# Reading a Lipocalin-Like Surface, One Mutation at a Time

The target is a lipocalin-like domain-containing protein from Sphingobacteriales, and the surface in question is a patch of neighboring strands with a few loops at its edges. Much of it is small or nonpolar: alanine, glycine, valine, isoleucine, leucine and proline. Scattered among these are polar side chains, mostly glutamine, asparagine, serine and threonine. Charge is scarce, with a single lysine in the whole patch. A binder here needs nonpolar side chains that fit a shallow, uneven surface, and some polar ones to satisfy the glutamines and asparagines.

Target sequence: MKIFKNLMVAFLLFGALSACKKSEGGDTQIGSGSMSAKVDGKDWTAGLAVQASKAGGVLALGGTGNGAQININIIAYSGPKSYPLGGPATGINPNQAIYTITNPLPPVAYNTMVGLGNGSLNVTKDEGGYVEGTFSYTARNQAGVTVTITDGKFKAKVQ

The binder is a 63-residue minibinder made of two helices joined by a short turn. Helix 1 comes first in the chain, and helix 2 runs back alongside it.

Starting binder sequence: MKAEELKEHLEALKAFEEKLDKEYEEAKAKGDPAGAAYYDAKRISIRRFRRALERMLKELEEQ

Predicted starting complex, target first:
């Protein structure tokens, strides 16, 4: 079966997704927070999926936008303070930041772990169901290329 | 961090990852594509983190 134009298929899918996005519930829409940074000096802003989660002593923070994703994971999270990211390969700092380019394909991920990079996440508030703060880090991909993330800011609902 | 402490966190992360996998499947089953995208991104991030920590644990135990 052929749809006489690709536009018809895209139109139907888009309409259905819009209706589902306005689902009922007593809480805010998914991705109601904000996250921004400079990636190698260029502005980056998360357009969707800004989120935080707490489980098993881990704070997991993420945001998606501009063909890329930033994720920061803190082990032994204990509230507002500064958390080191990455560090020496033999270091004791297991906290991780990732920058993933998702467009264009294939995806390229830059990571701070195991000596690939370092930085910090500063949580300034953890109240009212939200976490807020700042971040910065350098990270490296498998080919040894470095990315530098500066002026990171976030406010994310804990879900 | 000591290897034993890291192992405890890894077990918690495995449980969290399993919970996120369930939340993802539930969102798909009830036709909630925004929820499915949310949980998919979250579960992938946690899976990558767990795998990185497992590599770190292996290095700690080999020293």
């Amino acid at each position: 079966m052929k749809i006489f134009k690709n536009l018809m298929v895209a139109f139907l899918l888009f309409g259905a997704l819009s209706a589902c996005k306005k689902s009922e519930g007593g809480d805010t829409q998914i991705g109601s927070g904000s996250m921004s940074a400079k990636v190698d000096g260029k502005d980056w802003t998360a357009g969707l999926a800004v989120q935080a989660s707490k489980a098993g002593g881990v704070l997991a923070l993420g945001g998606t936008g501009n063909g890329a994703q930033i994720n920061i994971n803190i082990i032994a999270y204990s509230g507002p303070k500064s958390y080191p990211l990455g560090g020496p390969a033999t270091g004791i700092n297991p906290n991780q930041a990732i920058y993933t380019i998702t467009n264009p394909l294939p995806p390229v991920a830059y990571n701070t772990m195991v000596g690939l990079g370092n930085g910090s996440l500063n949580v300034t508030k953890d109240e009212g169901g939200y976490v807020e703060g700042t971040f910065s880090y350098t990270a490296r991909n498998q080919a040894g290329v470095t990315v530098t993330i500066t002026d990171g800011k976030f406010k994310a609902k804990v879900q | 961090m000591k290897a034993e402490e890291l192992k405890e966190h890894l077990e918690a992360l495995k449980a969290f990852e399993e919970k996120l996998d369930k939340e993802y499947e539930e969102a798909k089953a009830k036709g909630d594509p925004a929820g499915a995208a949310y949980y998919d991104a979250k579960r992938i991030s946690i899976r990558r983190f767990r795998r990185a920590l497992e590599r770190m644990l292996k290095e700690l135990e080999e020293q």

All structures and outcomes here are computed: each effect is a structure prediction model's estimate of the interface, and no experiment has confirmed any of them. For the starting binder, the model does not settle on a reliable placement against the target, so there are no trustworthy starting contacts to reason from. Each variant is compared with the running best, which at first is this starting binder.

## Where helix 2 begins, and its middle

What does P33R do, replacing a rigid proline with a long, positively charged arginine at the start of helix 2?

Result: P33R is predicted to be neutral, and the running best stays as it was. Neither Pro33 nor Arg33 has a reliably placed contact with the target, so the structures offer no explanation.

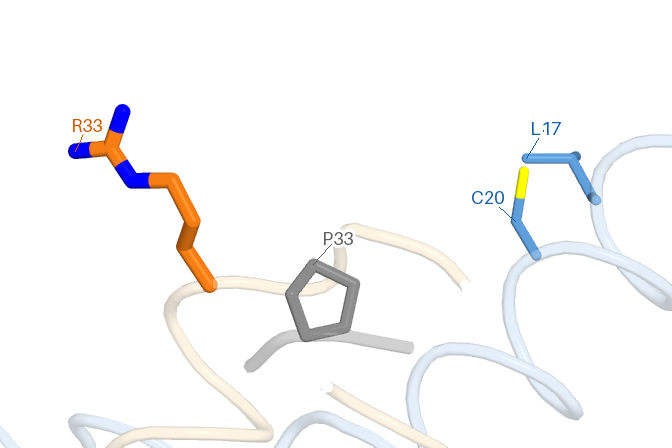
Close-up of P33R on the binder, with the old side chain in gray, the new one in orange, and target residues Leu17 and Cys20 in blue. Throughout, dashed lines are the polar contacts of just the one model drawn; the text follows the consensus of the predictions, so the two can differ.

What if two positive charges in helix 2 go at once, with K42E reversing one and R48V replacing the other with a nonpolar side chain?

Result: K42E + R48V is a poorer predicted binder and is not carried forward. The placement is unreliable before and after, so no contact accounts for the drop. Both mutations make the binder less positive, which may matter, but the pair cannot show which position is responsible.

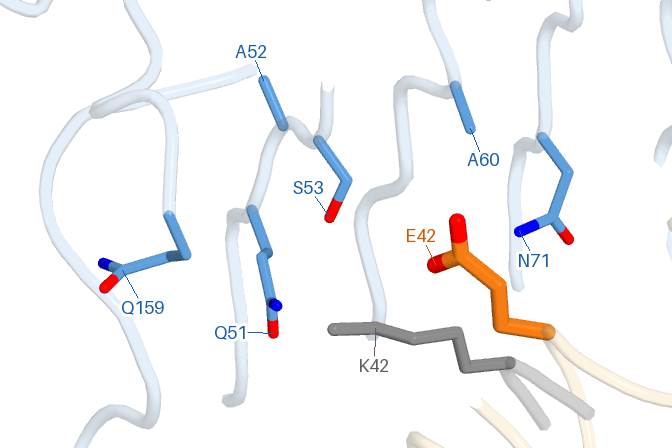
Close-up of K42E on the binder, with target residues Gln51, Ala52, Ser53, Ala60, Asn71 and Gln159.

## Facing positions on the two helices

Can the middle of the binder take more bulk on helix 1 and a charge on helix 2? A12V enlarges a small side chain, while Y38R trades an aromatic ring for arginine.

Result: Predicted binding is essentially unchanged with A12V + Y38R, so the running best stands. No dependable contacts appear at either position. Because the mutations came together, opposing effects could also be hidden in the total.

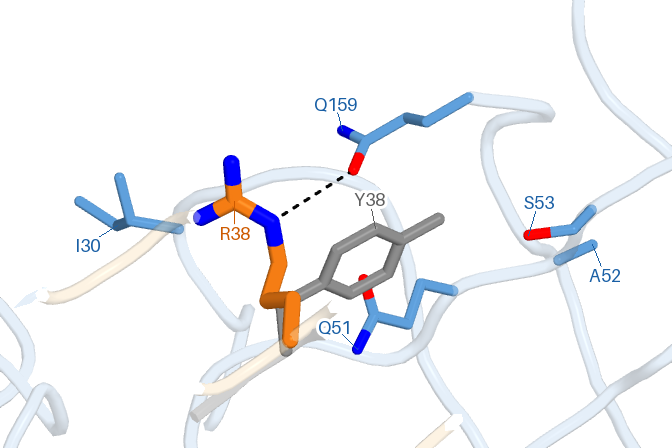
Close-up of Y38R on the binder, with target residues Ile30, Gln51, Ala52, Ser53 and Gln159.

What about position 12 alone, with A12L placing a larger, flexible nonpolar side chain on helix 1?

Result: A12L ranks about level with the running best, which is kept. The model still gives no firm placement, so the extra nonpolar surface cannot be linked to any gain or loss of contact.

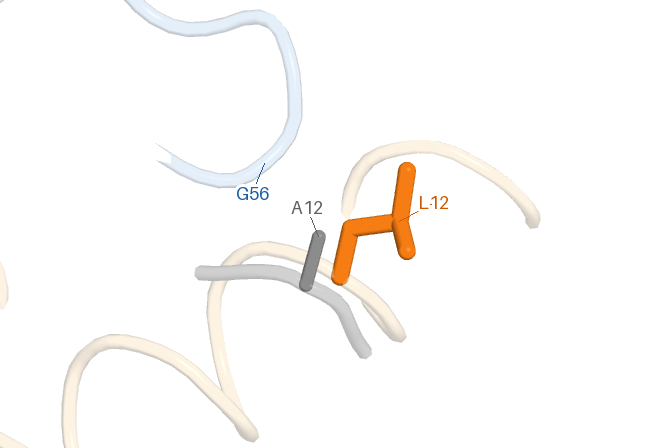
Close-up of A12L on the binder, with target residue Gly56.

Helix 2 also has small residues further along. What follows from S45T and A52V, each of which adds a little bulk?

Result: S45T + A52V ranks lower, and the running best is retained. Extra size at one or both positions may be poorly accommodated, but that is only an inference: the contacts are unresolved and the mutations were not separated.

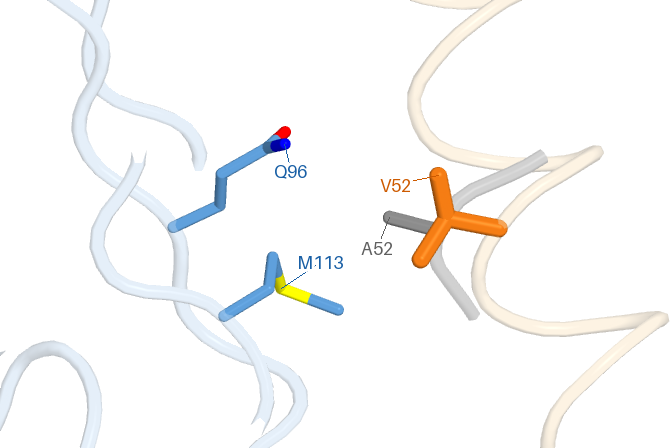
Close-up of A52V on the binder, with target residues Gln96 and Met113.

Does Tyr38 on helix 2 need its ring? Y38N replaces it with a short, polar side chain.

Result: Y38N is predicted to be neutral, so it is not adopted. This is hard to interpret: with no settled placement on either side of the comparison, the ring of Tyr38 cannot be assigned a job that asparagine fails to do.

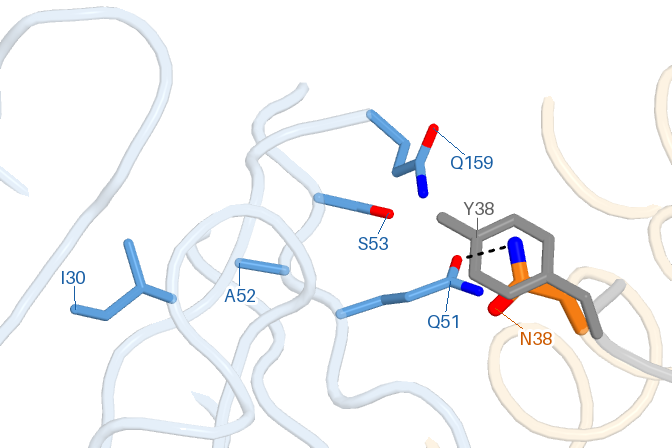
Close-up of Y38N on the binder, with target residues Ile30, Gln51, Ala52, Ser53 and Gln159.

## Where helix 1 starts and helix 2 ends

How much does an aromatic ring matter at position 49 of helix 2? F49L keeps the side chain nonpolar but removes the ring.

Result: Predicted binding is reduced by F49L, and the running best remains in place. Since both residues are nonpolar, the loss of the larger aromatic surface is a plausible reason, though no reliable contacts are available to confirm it.

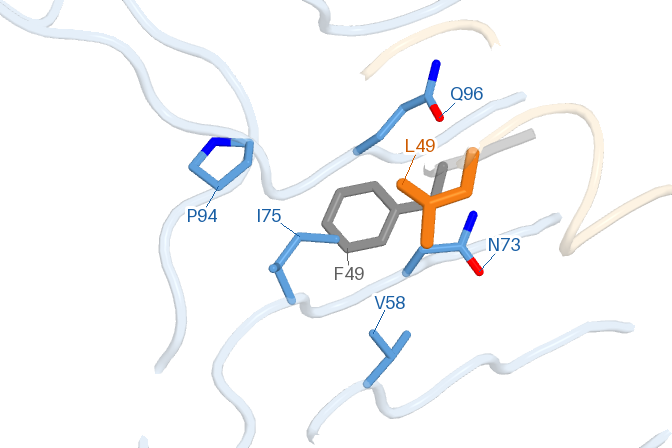
Close-up of F49L on the binder, with target residues Val58, Asn73, Ile75, Pro94 and Gln96.

Near the start of helix 1, what does L6R do by turning a nonpolar side chain into a charged one?

Result: L6R is predicted to be deleterious and is set aside. Target contacts do not explain this. Leu6 may instead help the two helices pack against each other, a role that a charged arginine would fill poorly, but this remains an inference.

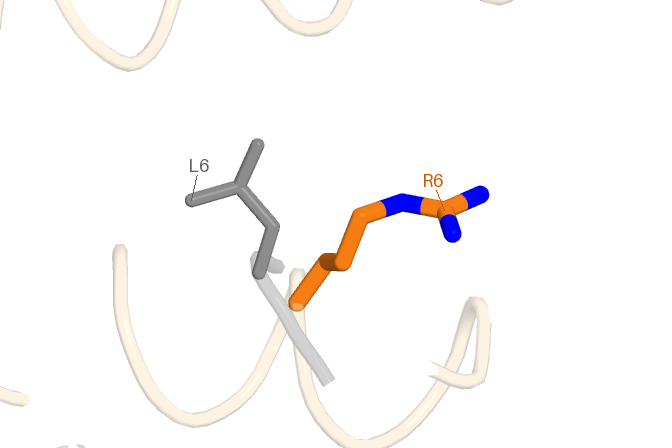
Close-up of L6R, with the old binder laid onto the new pose and no target residue close enough to be drawn.

Does Leu53, toward the end of helix 2, need its size? L53A cuts it back to a single methyl group.

Result: Little changes with L53A, which ranks about the same as the running best and does not replace it. Without a dependable placement, it is unclear whether the leucine's extra nonpolar surface was meeting the target at all.

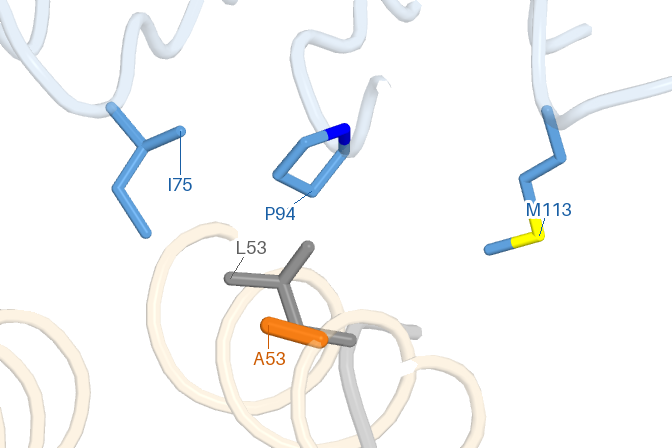
Close-up of L53A on the binder, with target residues Ile75, Pro94 and Met113.

## Small residues on both helices

Position 12 of helix 1 again: does A12I, a bulky and branched nonpolar choice, change the picture?

Result: A12I is neutral by prediction, and the running best is unchanged. Neither side chain has a trustworthy contact. Valine (tested alongside Y38R), leucine and isoleucine have now all failed to shift the ranking, so extra nonpolar bulk at position 12 shows no predicted benefit.

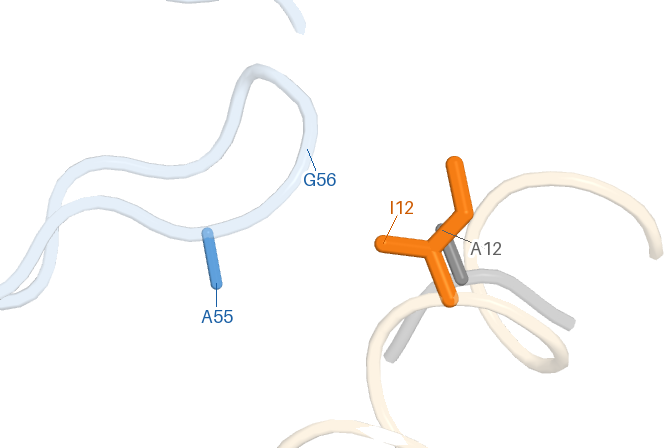
Close-up of A12I on the binder, with target residues Ala55 and Gly56.

Can two light changes on helix 2 help? P33R returns at the start of the helix, joined by A41S, which adds a small hydroxyl group near its middle.

Result: P33R + A41S leaves predicted binding unchanged and is not carried forward. P33R alone was also neutral, so there is no sign that the serine adds much, and the contacts remain unresolved.

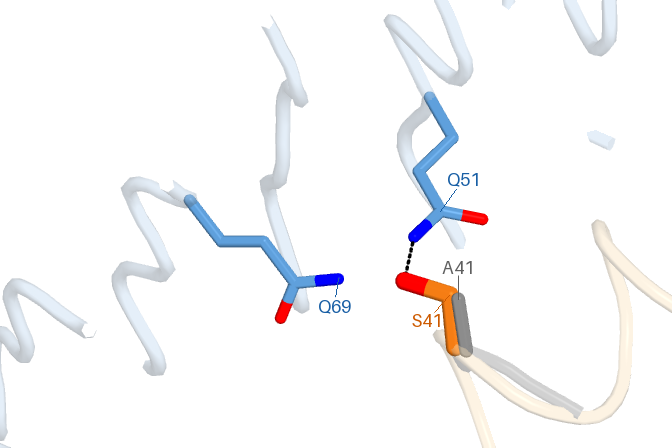
Close-up of A41S on the binder, with target residues Gln51 and Gln69.

What if position 41 takes something much longer? A41R puts a charged arginine there.

Result: A41R is about as good a predicted binder as the running best, so it is not kept. Arg41 does come near target Thr64 and Gln69, but only makes slight contact with them. With so little gained, a neutral result is unsurprising.

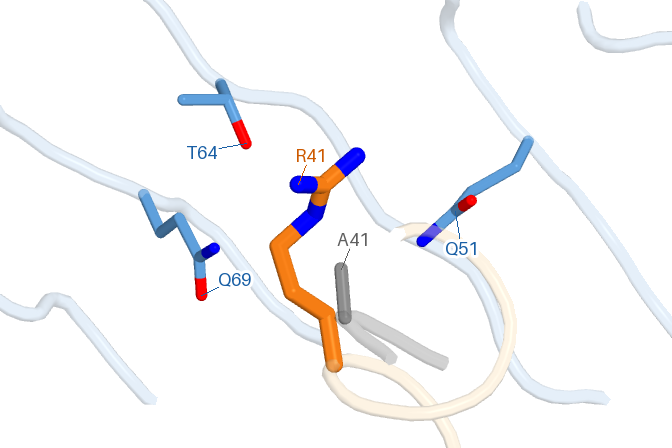
Close-up of A41R on the binder, with target residues Gln51, Thr64 and Gln69.

## The central faces of helix 1 and helix 2

What happens when helix 1 is trimmed at two positions one turn apart? A12G removes the last of the side chain at position 12, and F16I replaces an aromatic ring with a more compact nonpolar group.

Result: A12G + F16I is a far better predicted binder and becomes the running best. Ile16 now packs against target Ser53, Ala55 and Val58, while Gly12 lies close to Ala55 and Gly56 with only light contact. Smaller side chains may let helix 1 sit closer to this part of the target. Neither mutation was tested alone, so the gain belongs to the pair.

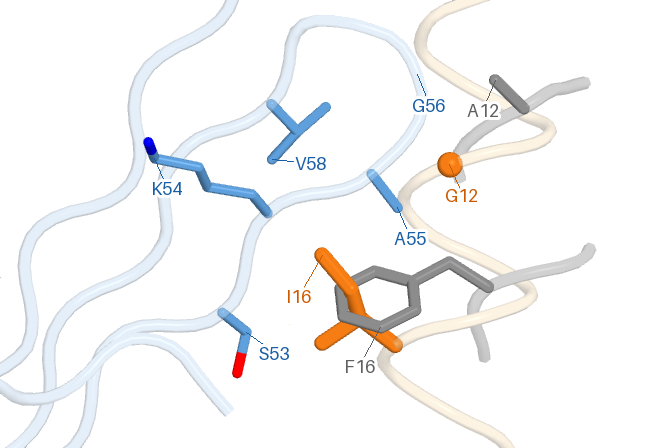
Close-up of A12G and F16I on the binder, with target residues Ser53, Lys54, Ala55, Gly56 and Val58.

With those changes in place, does Tyr38 on helix 2 need its hydroxyl? Y38F removes it and keeps the ring.

Result: Y38F ranks far higher and is the new running best. Tyr38 packed against target Leu48 and Gln51 and made a hydrogen bond to the backbone of Gly62. Phe38 gives up that bond but packs against Ile30, Ala49, Gln51, Gly62, Gly63 and Gln69. A fully nonpolar ring probably suits this mostly nonpolar, glycine-containing patch better. Nearby, Ile16 adds contact with Lys54, and Tyr39 now reaches Ile30.

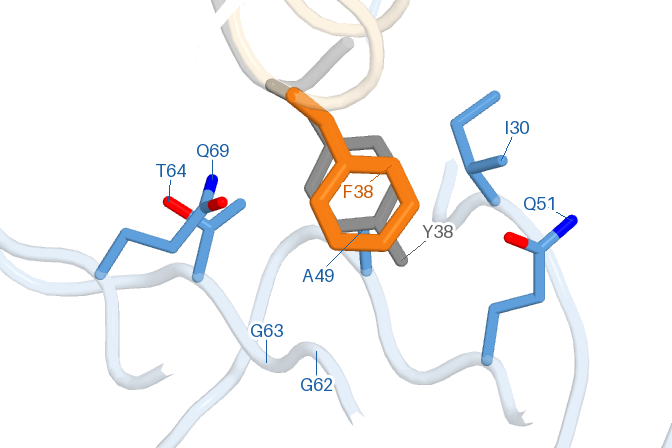
Close-up of Y38F on the binder, with target residues Ile30, Ala49, Gln51, Gly62, Gly63, Thr64 and Gln69.

## Further along both helices

Back to Phe49 on helix 2: can a branched nonpolar side chain stand in for the ring in F49I?

Result: F49I is a far poorer predicted binder, and the running best is kept. Phe49 packs against target Asn73, Ile74, Ile75, Pro94, Asn95 and Gln96, whereas Ile49 keeps only Asn73, Ile75 and Gln96. The smaller side chain likely covers too little of this area. Binder His9 also loses its hydrogen bond to the backbone of target Ala76, and new contacts from Leu13 and Ile46 do not make up the difference.

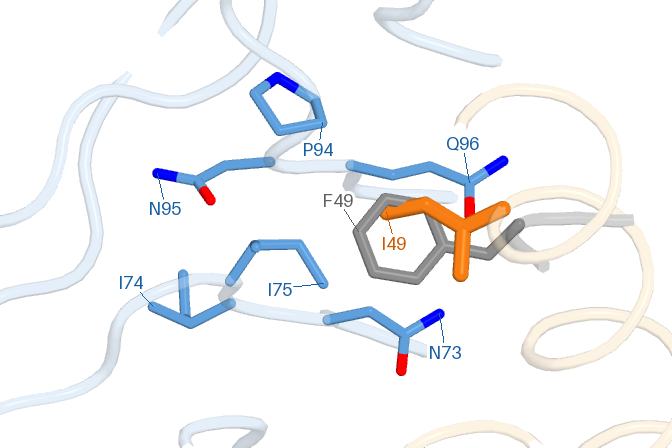
Close-up of F49I on the binder, with target residues Asn73, Ile74, Ile75, Pro94, Asn95 and Gln96.

Is there room on helix 1 for a little more nonpolar surface at position 15, through A15V?

Result: A15V has no clear predicted effect, and the running best stands. Ala15 has only light contact with target Ala55; Val15 packs against it more fully. Still, this is more contact with the same small residue, which may be too little to matter.

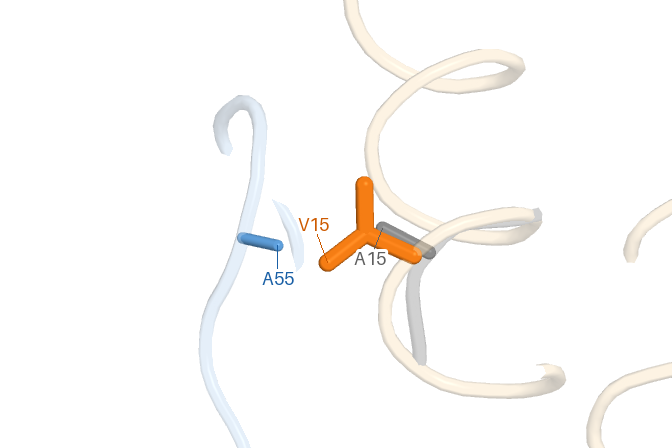
Close-up of A15V on the binder, with target residue Ala55.

## The edge of helix 1 and the middle of helix 2

What is the combined effect of E8Y, which puts an aromatic ring near the start of helix 1, and Y39D, which replaces a ring on helix 2 with an acid?

Result: Predicted binding is greatly reduced by E8Y + Y39D, so neither mutation is retained. Position 8 packs against target Gly56 both before and after. At position 39, the tyrosine's packing against Ile30 disappears with aspartate. Putting a charged group beside a nonpolar isoleucine is a likely problem, but the mutations were not tested apart.

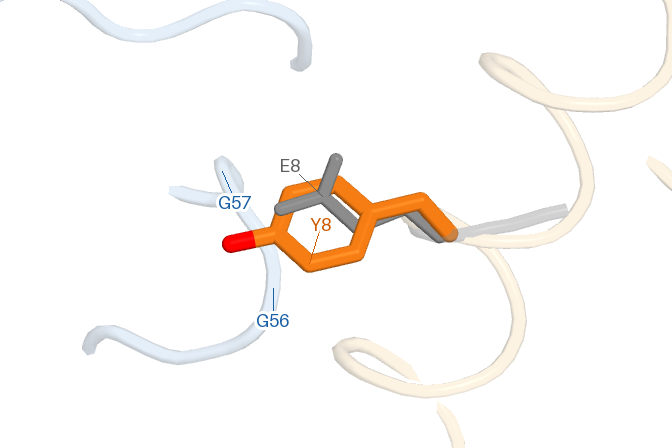
Close-up of E8Y on the binder, with target residues Gly56 and Gly57.

Serine and arginine have been tried at position 41 of helix 2. What does a large aromatic side chain do there, in A41Y?

Result: A41Y is predicted to be beneficial and becomes the running best. Ala41 makes only slight contact with target Gln69 and Asn71, while Tyr41 packs against Thr100, Thr102 and Pro107. The larger aromatic surface probably helps by covering a new area, even though binder Lys42 loses its packing against Ala60.

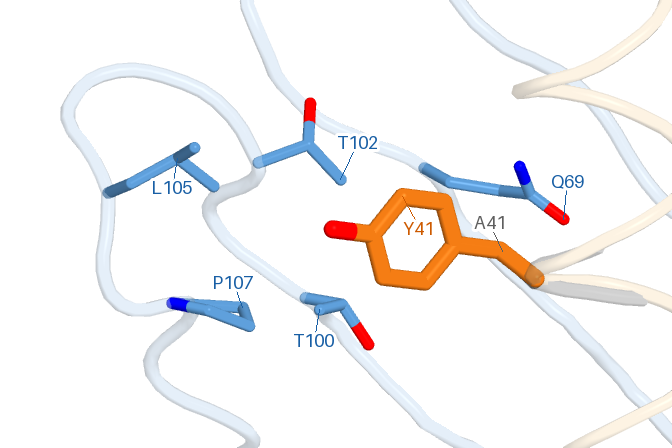
Close-up of A41Y on the binder, with target residues Gln69, Thr100, Thr102, Leu105 and Pro107.

## The finished interface

The last running best is the overall best. It carries A12G, F16I, Y38F and A41Y, ranks far above the starting binder, and has a confidently predicted interface.

Final binder sequence: MKAEELKEHLEGLKAIEEKLDKEYEEAKAKGDPAGAAFYDYKRISIRRFRRALERMLKELEEQ

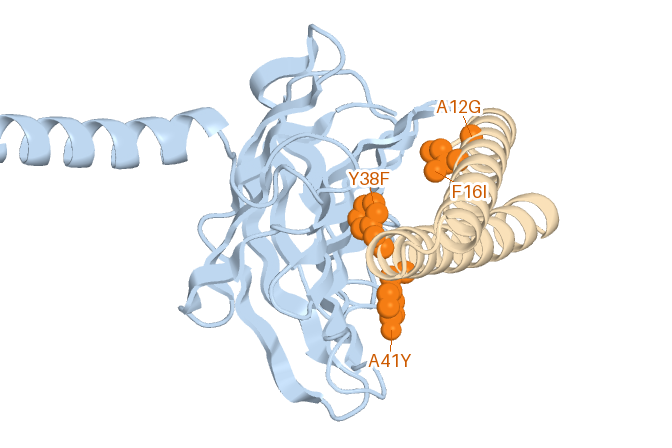
The whole final complex, with the target in pale blue, the binder in pale orange, and the side chains that differ from the start shown as orange spheres.

## What this target wants from a binder

The predictions favor a nonpolar core spread over both helices. Position 49 gives the most consistent lesson: it wants phenylalanine, which covers target residues from Asn73 to Gln96, and both leucine and isoleucine rank lower there. Position 38 also favors phenylalanine, which outranks tyrosine by a large margin. Arginine (paired with A12V) and asparagine brought no gain there, though they were tested before the placement was reliable.

Position 41 rewards a large aromatic side chain that can reach Thr100, Thr102 and Pro107. Arginine alone and serine alongside P33R were neutral, again in the earlier background. On helix 1, a compact isoleucine at position 16 and glycine at position 12 work well together near Ser53, Ala55 and Val58, but their separate contributions are unknown. Larger nonpolar residues at position 12 brought no benefit.

Polar side chains have a supporting role. In the final model, binder Lys42 hydrogen-bonds to target Gln51 and Ser53, Glu23 to Gln51, and Ser45 to Asn73, while His9 bonds to the backbone of Gly56 and Ala76. These are sensible contacts to preserve, although their individual value is untested. The losses with K42E + R48V and S45T + A52V urge caution at those positions without settling which mutation matters.

The main things to avoid are shrinking Phe49, placing a charge at Leu6 and, more tentatively, replacing Tyr39 with an acid beside target Ile30. Overall, the predictions favor broad aromatic surface on helix 2, compact residues where helix 1 comes close, and polar groups where the target offers partners.